Side-chain requirements of a minibinder for a bacterial Apea-like HEPN domain-containing protein

The starting design was a helical minibinder of 89 residues that lay with its first helix against the target, a bacterial Apea-like HEPN domain-containing protein. All structures and binding changes described here came from computational prediction and scoring of interfaces, not from measurement.

Target sequence: MNIDELTNRIRKVSSEKNVQNLAELIQQWKTNDKNAIELKKNIERYFENELIDKKSDFEKVYGMWTDFRDSAIHGIGGMTMNERLYLFGLVNLFDNSKNILEREKFYKKLLAKNNV

Starting design: MTFKEKKKRVKLLVRKLIMIAMGIERGADPKAGSDKADALLKDIDEAIKDLKEEQDNDEDKEGVKELIETLEELKEEFEEVKEEKKKLM

A model of the two together, with the target as the first chain:
Amino acid sequence: MNIDELTNRIRKVSSEKNVQNLAELIQQWKTNDKNAIELKKNIERYFENELIDKKSDFEKVYGMWTDFRDSAIHGIGGMTMNERLYLFGLVNLFDNSKNILEREKFYKKLLAKNNV
Amino acid sequence: MTFKEKKKRVKLLVRKLIMIAMGIERGADPKAGSDKADALLKDIDEAIKDLKEEQDNDEDKEGVKELIETLEELKEEFEEVKEEKKKLM
Repeated sequence: MNIDELTNRIRKVSSEKNVQNLAELIQQWKTNDKNAIELKKNIERYFENELIDKKSDFEKVYGMWTDFRDSAIHGIGGMTMNERLYLFGLVNLFDNSKNILEREKFYKKLLAKNNV
Repeated sequence: MTFKEKKKRVKLLVRKLIMIAMGIERGADPKAGSDKADALLKDIDEAIKDLKEEQDNDEDKEGVKELIETLEELKEEFEEVKEEKKKLM
């Protein structure tokens, strides 16, 4: 499950503002300057501070998040750059980058070392 | 603090407990999970204290009493889950 599938599933759980805002916060990460660890920290803080009203909706949404977190973020070190780009929904943004400086931002964002 | 705000505080503590319990079950760092559990139990104790201090000043005195009871039951239940997980390891 990649990050785009994650946010699509989250949006389908409930129309509640705090569920929709969570999906948007995750999508906004794709274009900001934060790395995958900072994504984890921000989303976990969101769950601690923003009330998803129904307990059952919280459990579904948090379960979907932790499945992604455990496979994609905690497992990121064992992945190629192409696998990371796919799981974090960054293939098109990376392919559209025009220079070494822009590409370096993606390596930093995905906790990858550019050994060139 | 309004009764609605007191209720939201209690609900968020329940959410944090679920997050910690799921982390322990998923085999997160046992030391980090234990430290987070201890911090949450301290936050629950502080919430109980605050609610008891405000109970007489809140027009929904019975509602505040129910929130206190919810937190006390939650604390006991969480301590039991924490001890059970230790024994199964």

At one end of the interface, binder residues Lys8, Lys11, Leu12 and Arg15 gathered around Leu51 in a target loop. In the middle, binder Lys16 rested against target Glu48, while binder Ile18, Met19 and Met22 covered a largely aromatic surface that included target Phe47, Phe58 and Tyr62. At the other end, binder Arg26 reached target Thr66, Asp67 and Asp70. Each mutant was compared with the parent sequence, meaning the best design up to that point.

1. The mutation A28E gave a predicted gain in binding. Ala28, in a binder loop, had made no lasting contact with the target, whereas glutamate formed a salt bridge with target Arg69. This pairing apparently outweighed any repulsion from target Asp70 nearby, and A28E entered the parent sequence.

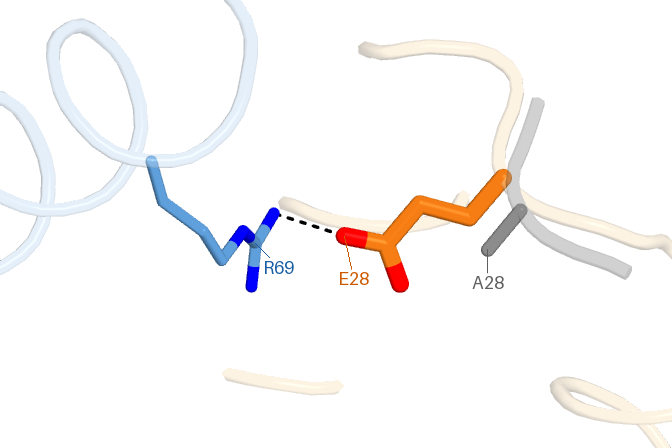
A28E beside target Arg69, with the old side chain in gray, the new one in orange and the target residue in blue. Only one of the repeated predictions is pictured each time, with dashes for its possible hydrogen bonds; only those that persist from model to model count as bonds in the text.

2. With L12S, predicted affinity decreased sharply. Leu12, in binder helix 1, had packed against target Asn49 and Leu51. Serine only grazed target Glu48 and Leu51, and binder Arg15 also lost its packing against Leu51. A small polar side chain probably left this hydrophobic part of the loop poorly covered, and Leu12 was retained.

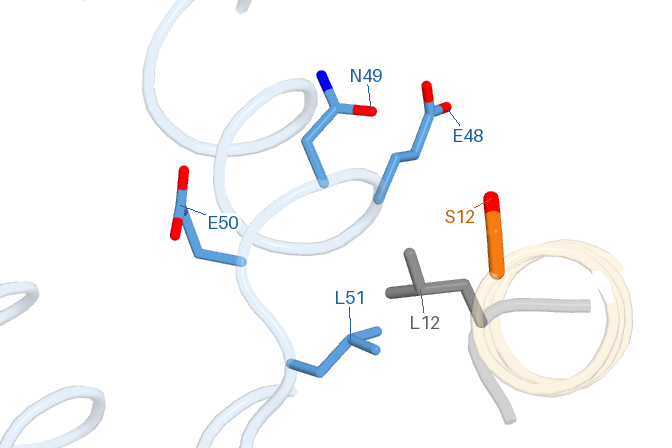
L12S with target Glu48, Asn49, Glu50 and Leu51.

3. The K85L mutant was superior by the score. Neither lysine nor leucine at this site in binder helix 3 made sustained contact with the target, so the interface contacts did not explain the gain. K85L was carried forward with A28E.

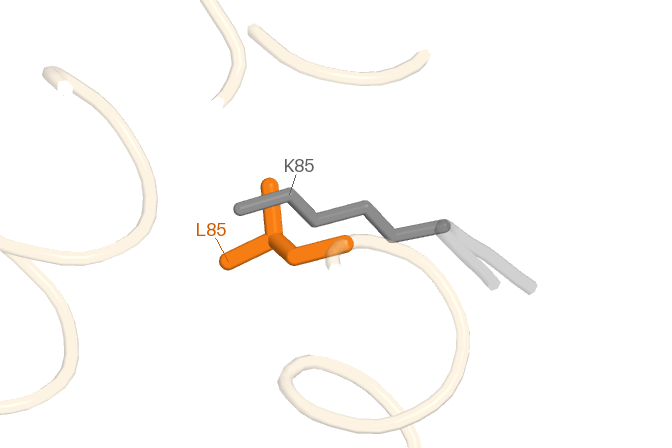
K85L, with no target residue near enough to be drawn.

4. Predicted binding was reduced by R15F. In binder helix 1, Arg15 had packed against target Leu51, Lys55 and Phe58 and hydrogen-bonded to the backbone of target Ile52 and Asp53. Phenylalanine preserved the packing, but its ring has no hydrogen-bond donor to offer a backbone carbonyl. The missing bonds were the likely cause, and arginine stayed.

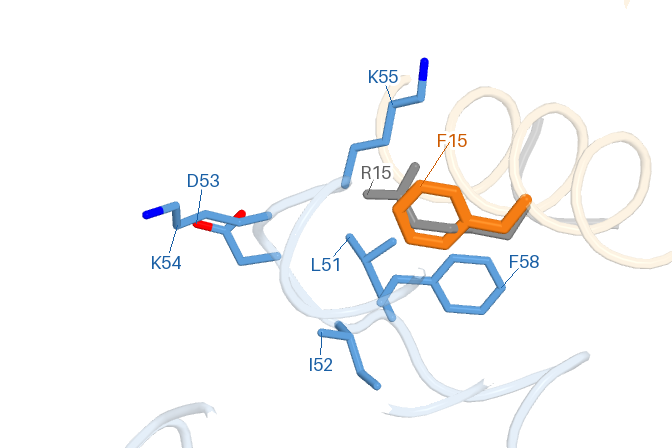
R15F with target Leu51, Ile52, Asp53, Lys54, Lys55 and Phe58.

5. At the same position, R15K caused a large predicted loss. Lysine still lay against target Leu51 and Phe58, but bonded to the backbone of target Phe47 and Glu48 instead of Ile52 and Asp53. Binder Leu12 lost contact with target Asn49, and binder Lys16 and Met19 with target Glu48, while binder Ile18 and Met22 gained contact with target Glu59. Positive charge alone was evidently insufficient, and the retained arginine may have helped to position the whole helix.

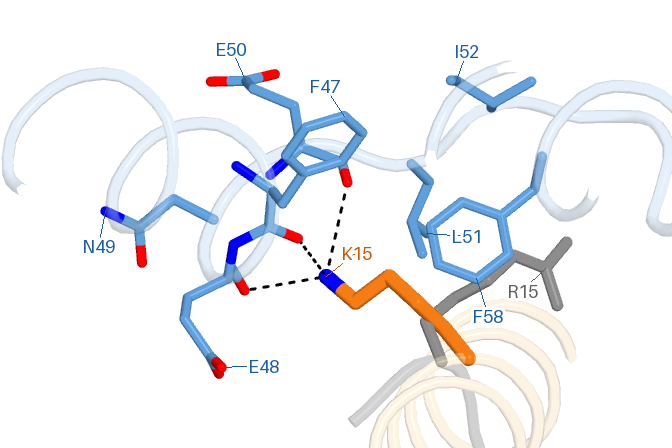
R15K with target Phe47 through Ile52, and Phe58.

6. M19Y was far inferior by the score and was not kept. Met19, in binder helix 1, had nestled among target Phe47, Glu48, Phe58 and Tyr62. With tyrosine, the binder could not be placed reliably on the target. A rigid ring may not have fitted where flexible methionine did, although there was no dependable structure to confirm this.

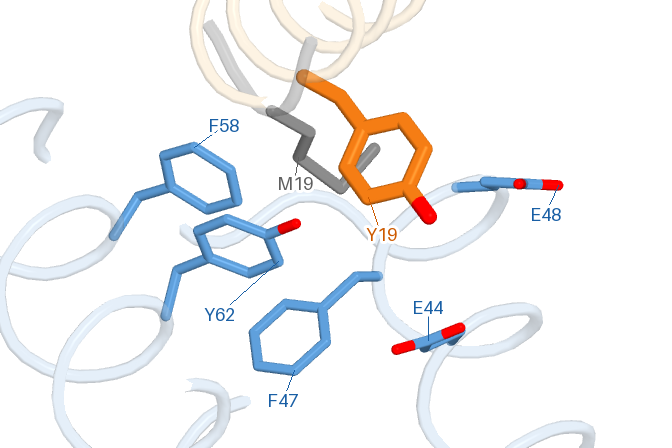
M19Y with target Glu44, Phe47, Glu48, Phe58 and Tyr62.

7. K16N greatly decreased predicted affinity. Lys16, in binder helix 1, had lain against target Glu48, and the mutant complex was too uncertain for new contacts to be assigned. Asparagine is shorter and uncharged, so it may have lacked both the reach and the electrostatic attraction suited to this acidic neighbor. The parent sequence kept lysine.

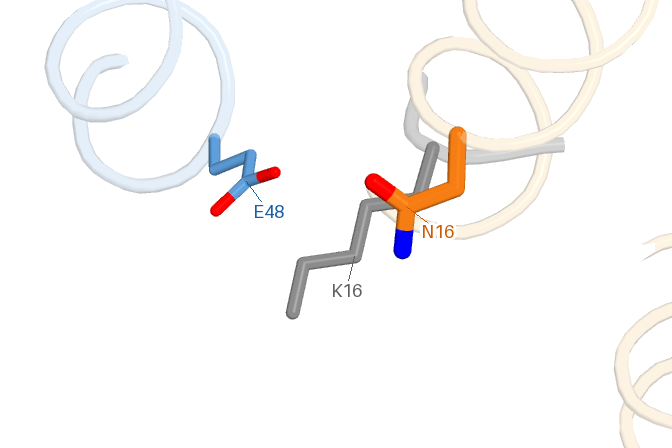
K16N with target Glu48.

8. M89Q left predicted binding essentially unchanged. The binder's last residue lay in a loop and had no stable contact with the target as either methionine or glutamine, consistent with the neutral result. The mutation was not carried forward.

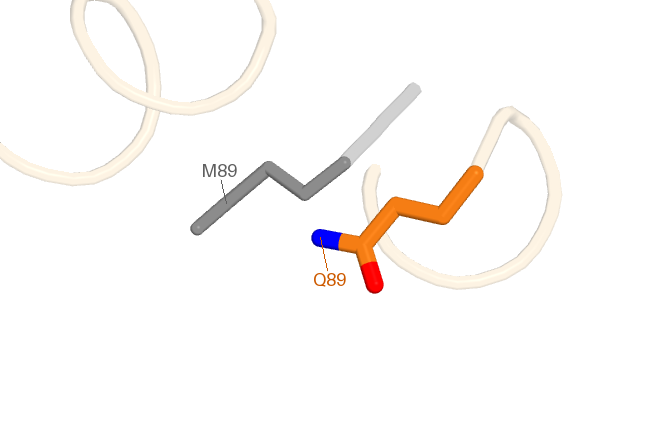
M89Q, with no target residue within drawing range.

9. The M22T mutant was about level with the parent sequence by the score. Threonine in binder helix 1 packed against target Tyr62 as methionine had, suggesting that a smaller side chain sufficed. Elsewhere, binder Ile18 gained contact with target Glu59, while binder Arg26 lost a hydrogen bond to the backbone of target Thr66 but also its proximity to the like charge of target Arg69. These shifts may have offset one another, and Met22 remained.

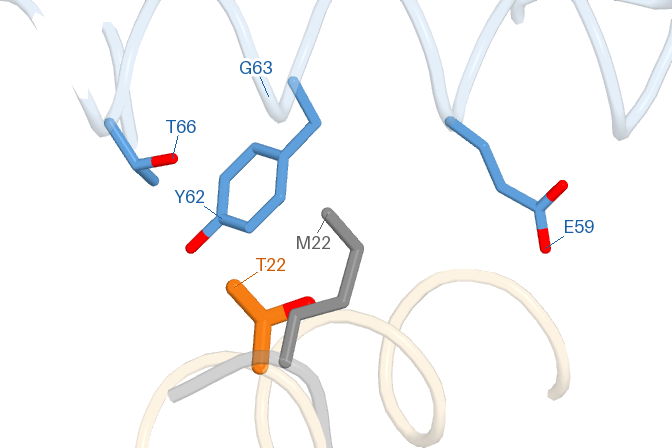
M22T with target Glu59, Tyr62, Gly63 and Thr66.

10. L12V produced a large predicted loss and was set aside. Where leucine had packed against target Asn49 and Leu51, valine merely brushed Leu51. Binder Lys16 also parted from target Glu48, and binder Arg26 lost its bond to the backbone of target Thr66. Because valine is nonpolar but shorter, the result suggested that this position needed reach as well as hydrophobicity.

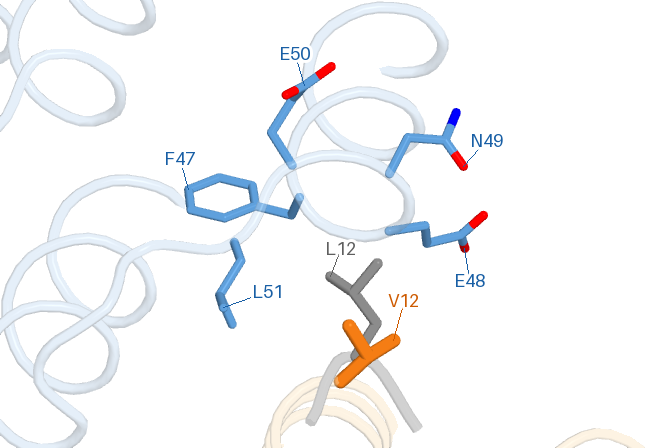
L12V with target Phe47, Glu48, Asn49, Glu50 and Leu51.

11. Predicted affinity decreased with R26F. Arg26, late in binder helix 1, had hydrogen-bonded to the backbone of target Thr66 and formed salt bridges with target Asp67 and Asp70. Phenylalanine found no consistent partner on the target. The polar contacts were presumably worth more than any relief from repulsion by target Arg69, and arginine was retained.

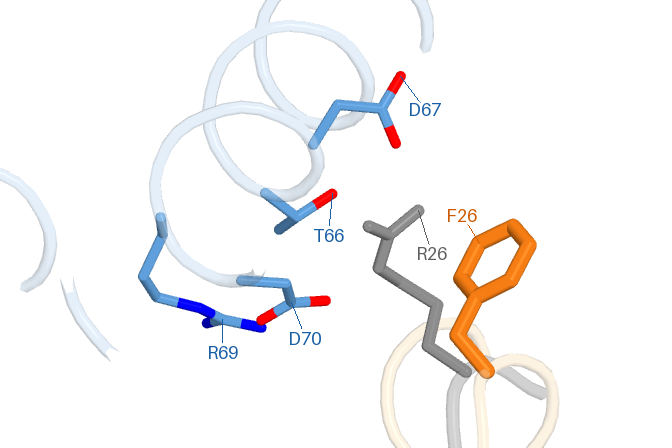
R26F with target Thr66, Asp67, Arg69 and Asp70.

12. Predicted binding was improved by F78H. This position in binder helix 3 had no persistent target contact before or after the mutation. The only change at the interface was a renewed approach of binder Glu28 to the like-charged target Asp70, which did not account for a gain. F78H joined A28E and K85L in the parent sequence.

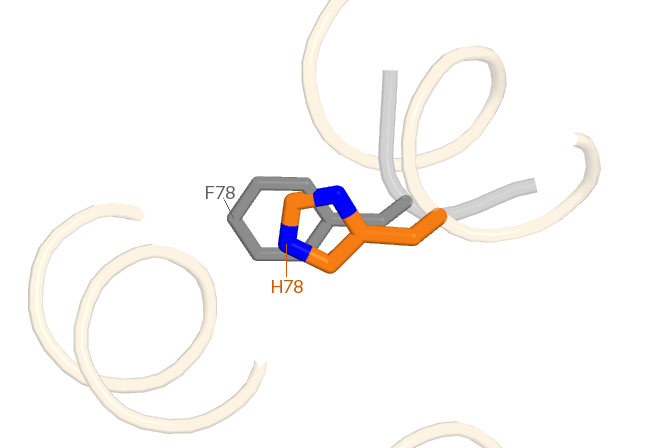
F78H, with no target residue close enough to appear.

13. The L12A mutant was markedly inferior by the score. Alanine kept only a glancing contact with target Leu51 and none with target Asn49, while binder Arg15 and Lys16 lost their packing against target Leu51 and Glu48, respectively. Since alanine favors helices, lost side-chain volume was the simplest explanation common to serine, valine and alanine. Leu12 again stayed.

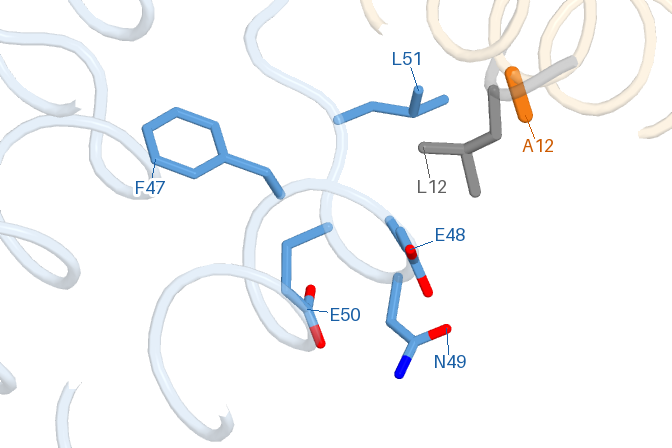
L12A with target Phe47, Glu48, Asn49, Glu50 and Leu51.

14. K11V made little difference to predicted affinity and was not adopted. Valine in binder helix 1 still touched target Leu51 but could not reproduce lysine's salt bridge with target Asp53, and binder Arg15 lost its packing against target Leu51 and Lys55. The salt bridge seemed dispensable, perhaps because water competes well for charged groups at the edge of an interface.

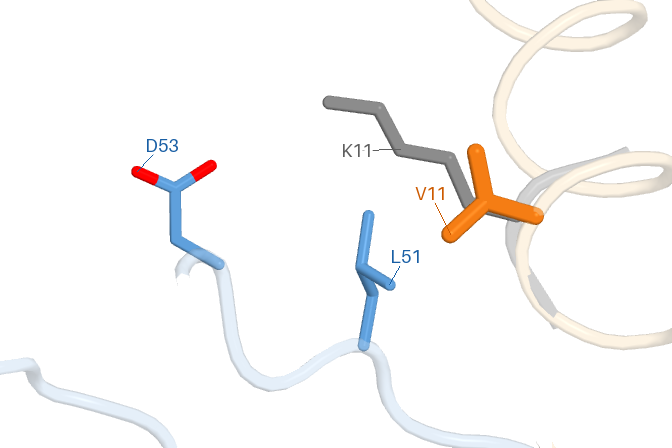
K11V with target Leu51 and Asp53.

15. M22W led to a predicted loss. Tryptophan kept methionine's contact with target Tyr62 and added one with target Gly63, so the contacts alone did not explain the decline. Given that threonine had been tolerated, the bulky indole may have fitted awkwardly against the target helix. Methionine was kept.

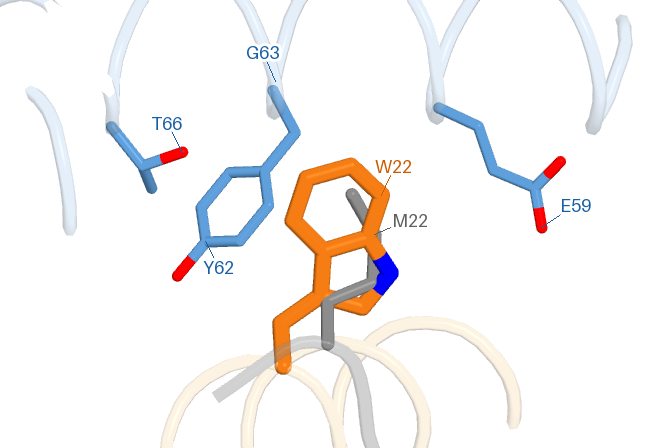
M22W with target Glu59, Tyr62, Gly63 and Thr66.

16. With E28Y, predicted binding was greatly reduced. Tyrosine in the binder loop leaned against target Arg69 but could not form glutamate's salt bridge. Glutamate had now outperformed both alanine and tyrosine, which pointed to negative charge as the useful property, and it remained in place.

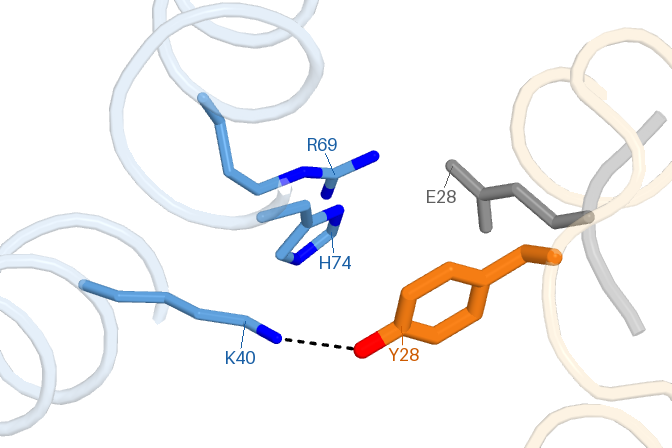
E28Y with target Lys40, Arg69 and His74.

The best design overall was A28E/F78H/K85L, which was far superior to the starting design by the score and had a confidently predicted interface.

Final design: MTFKEKKKRVKLLVRKLIMIAMGIERGEDPKAGSDKADALLKDIDEAIKDLKEEQDNDEDKEGVKELIETLEELKEEHEEVKEELKKLM

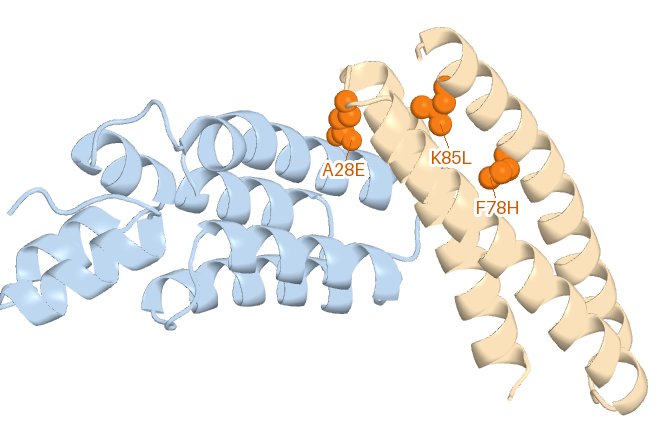
The final complex, with the target in pale blue, the binder in pale orange and the side chains of A28E/F78H/K85L as orange spheres.

For this target, the predictions favored a binder helix running from the loop around target Leu51, across the aromatic surface, to the charged patch at target Asp67, Arg69 and Asp70. On the binder, they favored a hydrophobic side chain with leucine's reach at position 12, arginine at 15 to bond to the target loop's backbone, lysine at 16 beside target Glu48, and flexible methionine at 19. The charged patch was best matched by opposite charges, supplied by binder Arg26 and Glu28. Binder positions 11 and 22 were more permissive, accepting valine and threonine, respectively, while His78 and Leu85 were favored for reasons the contacts did not reveal. The changes to avoid in the binder, by these predictions, were smaller residues at 12, lysine at 15, asparagine at 16, and the aromatic replacements tried at 15, 19, 22, 26 and 28.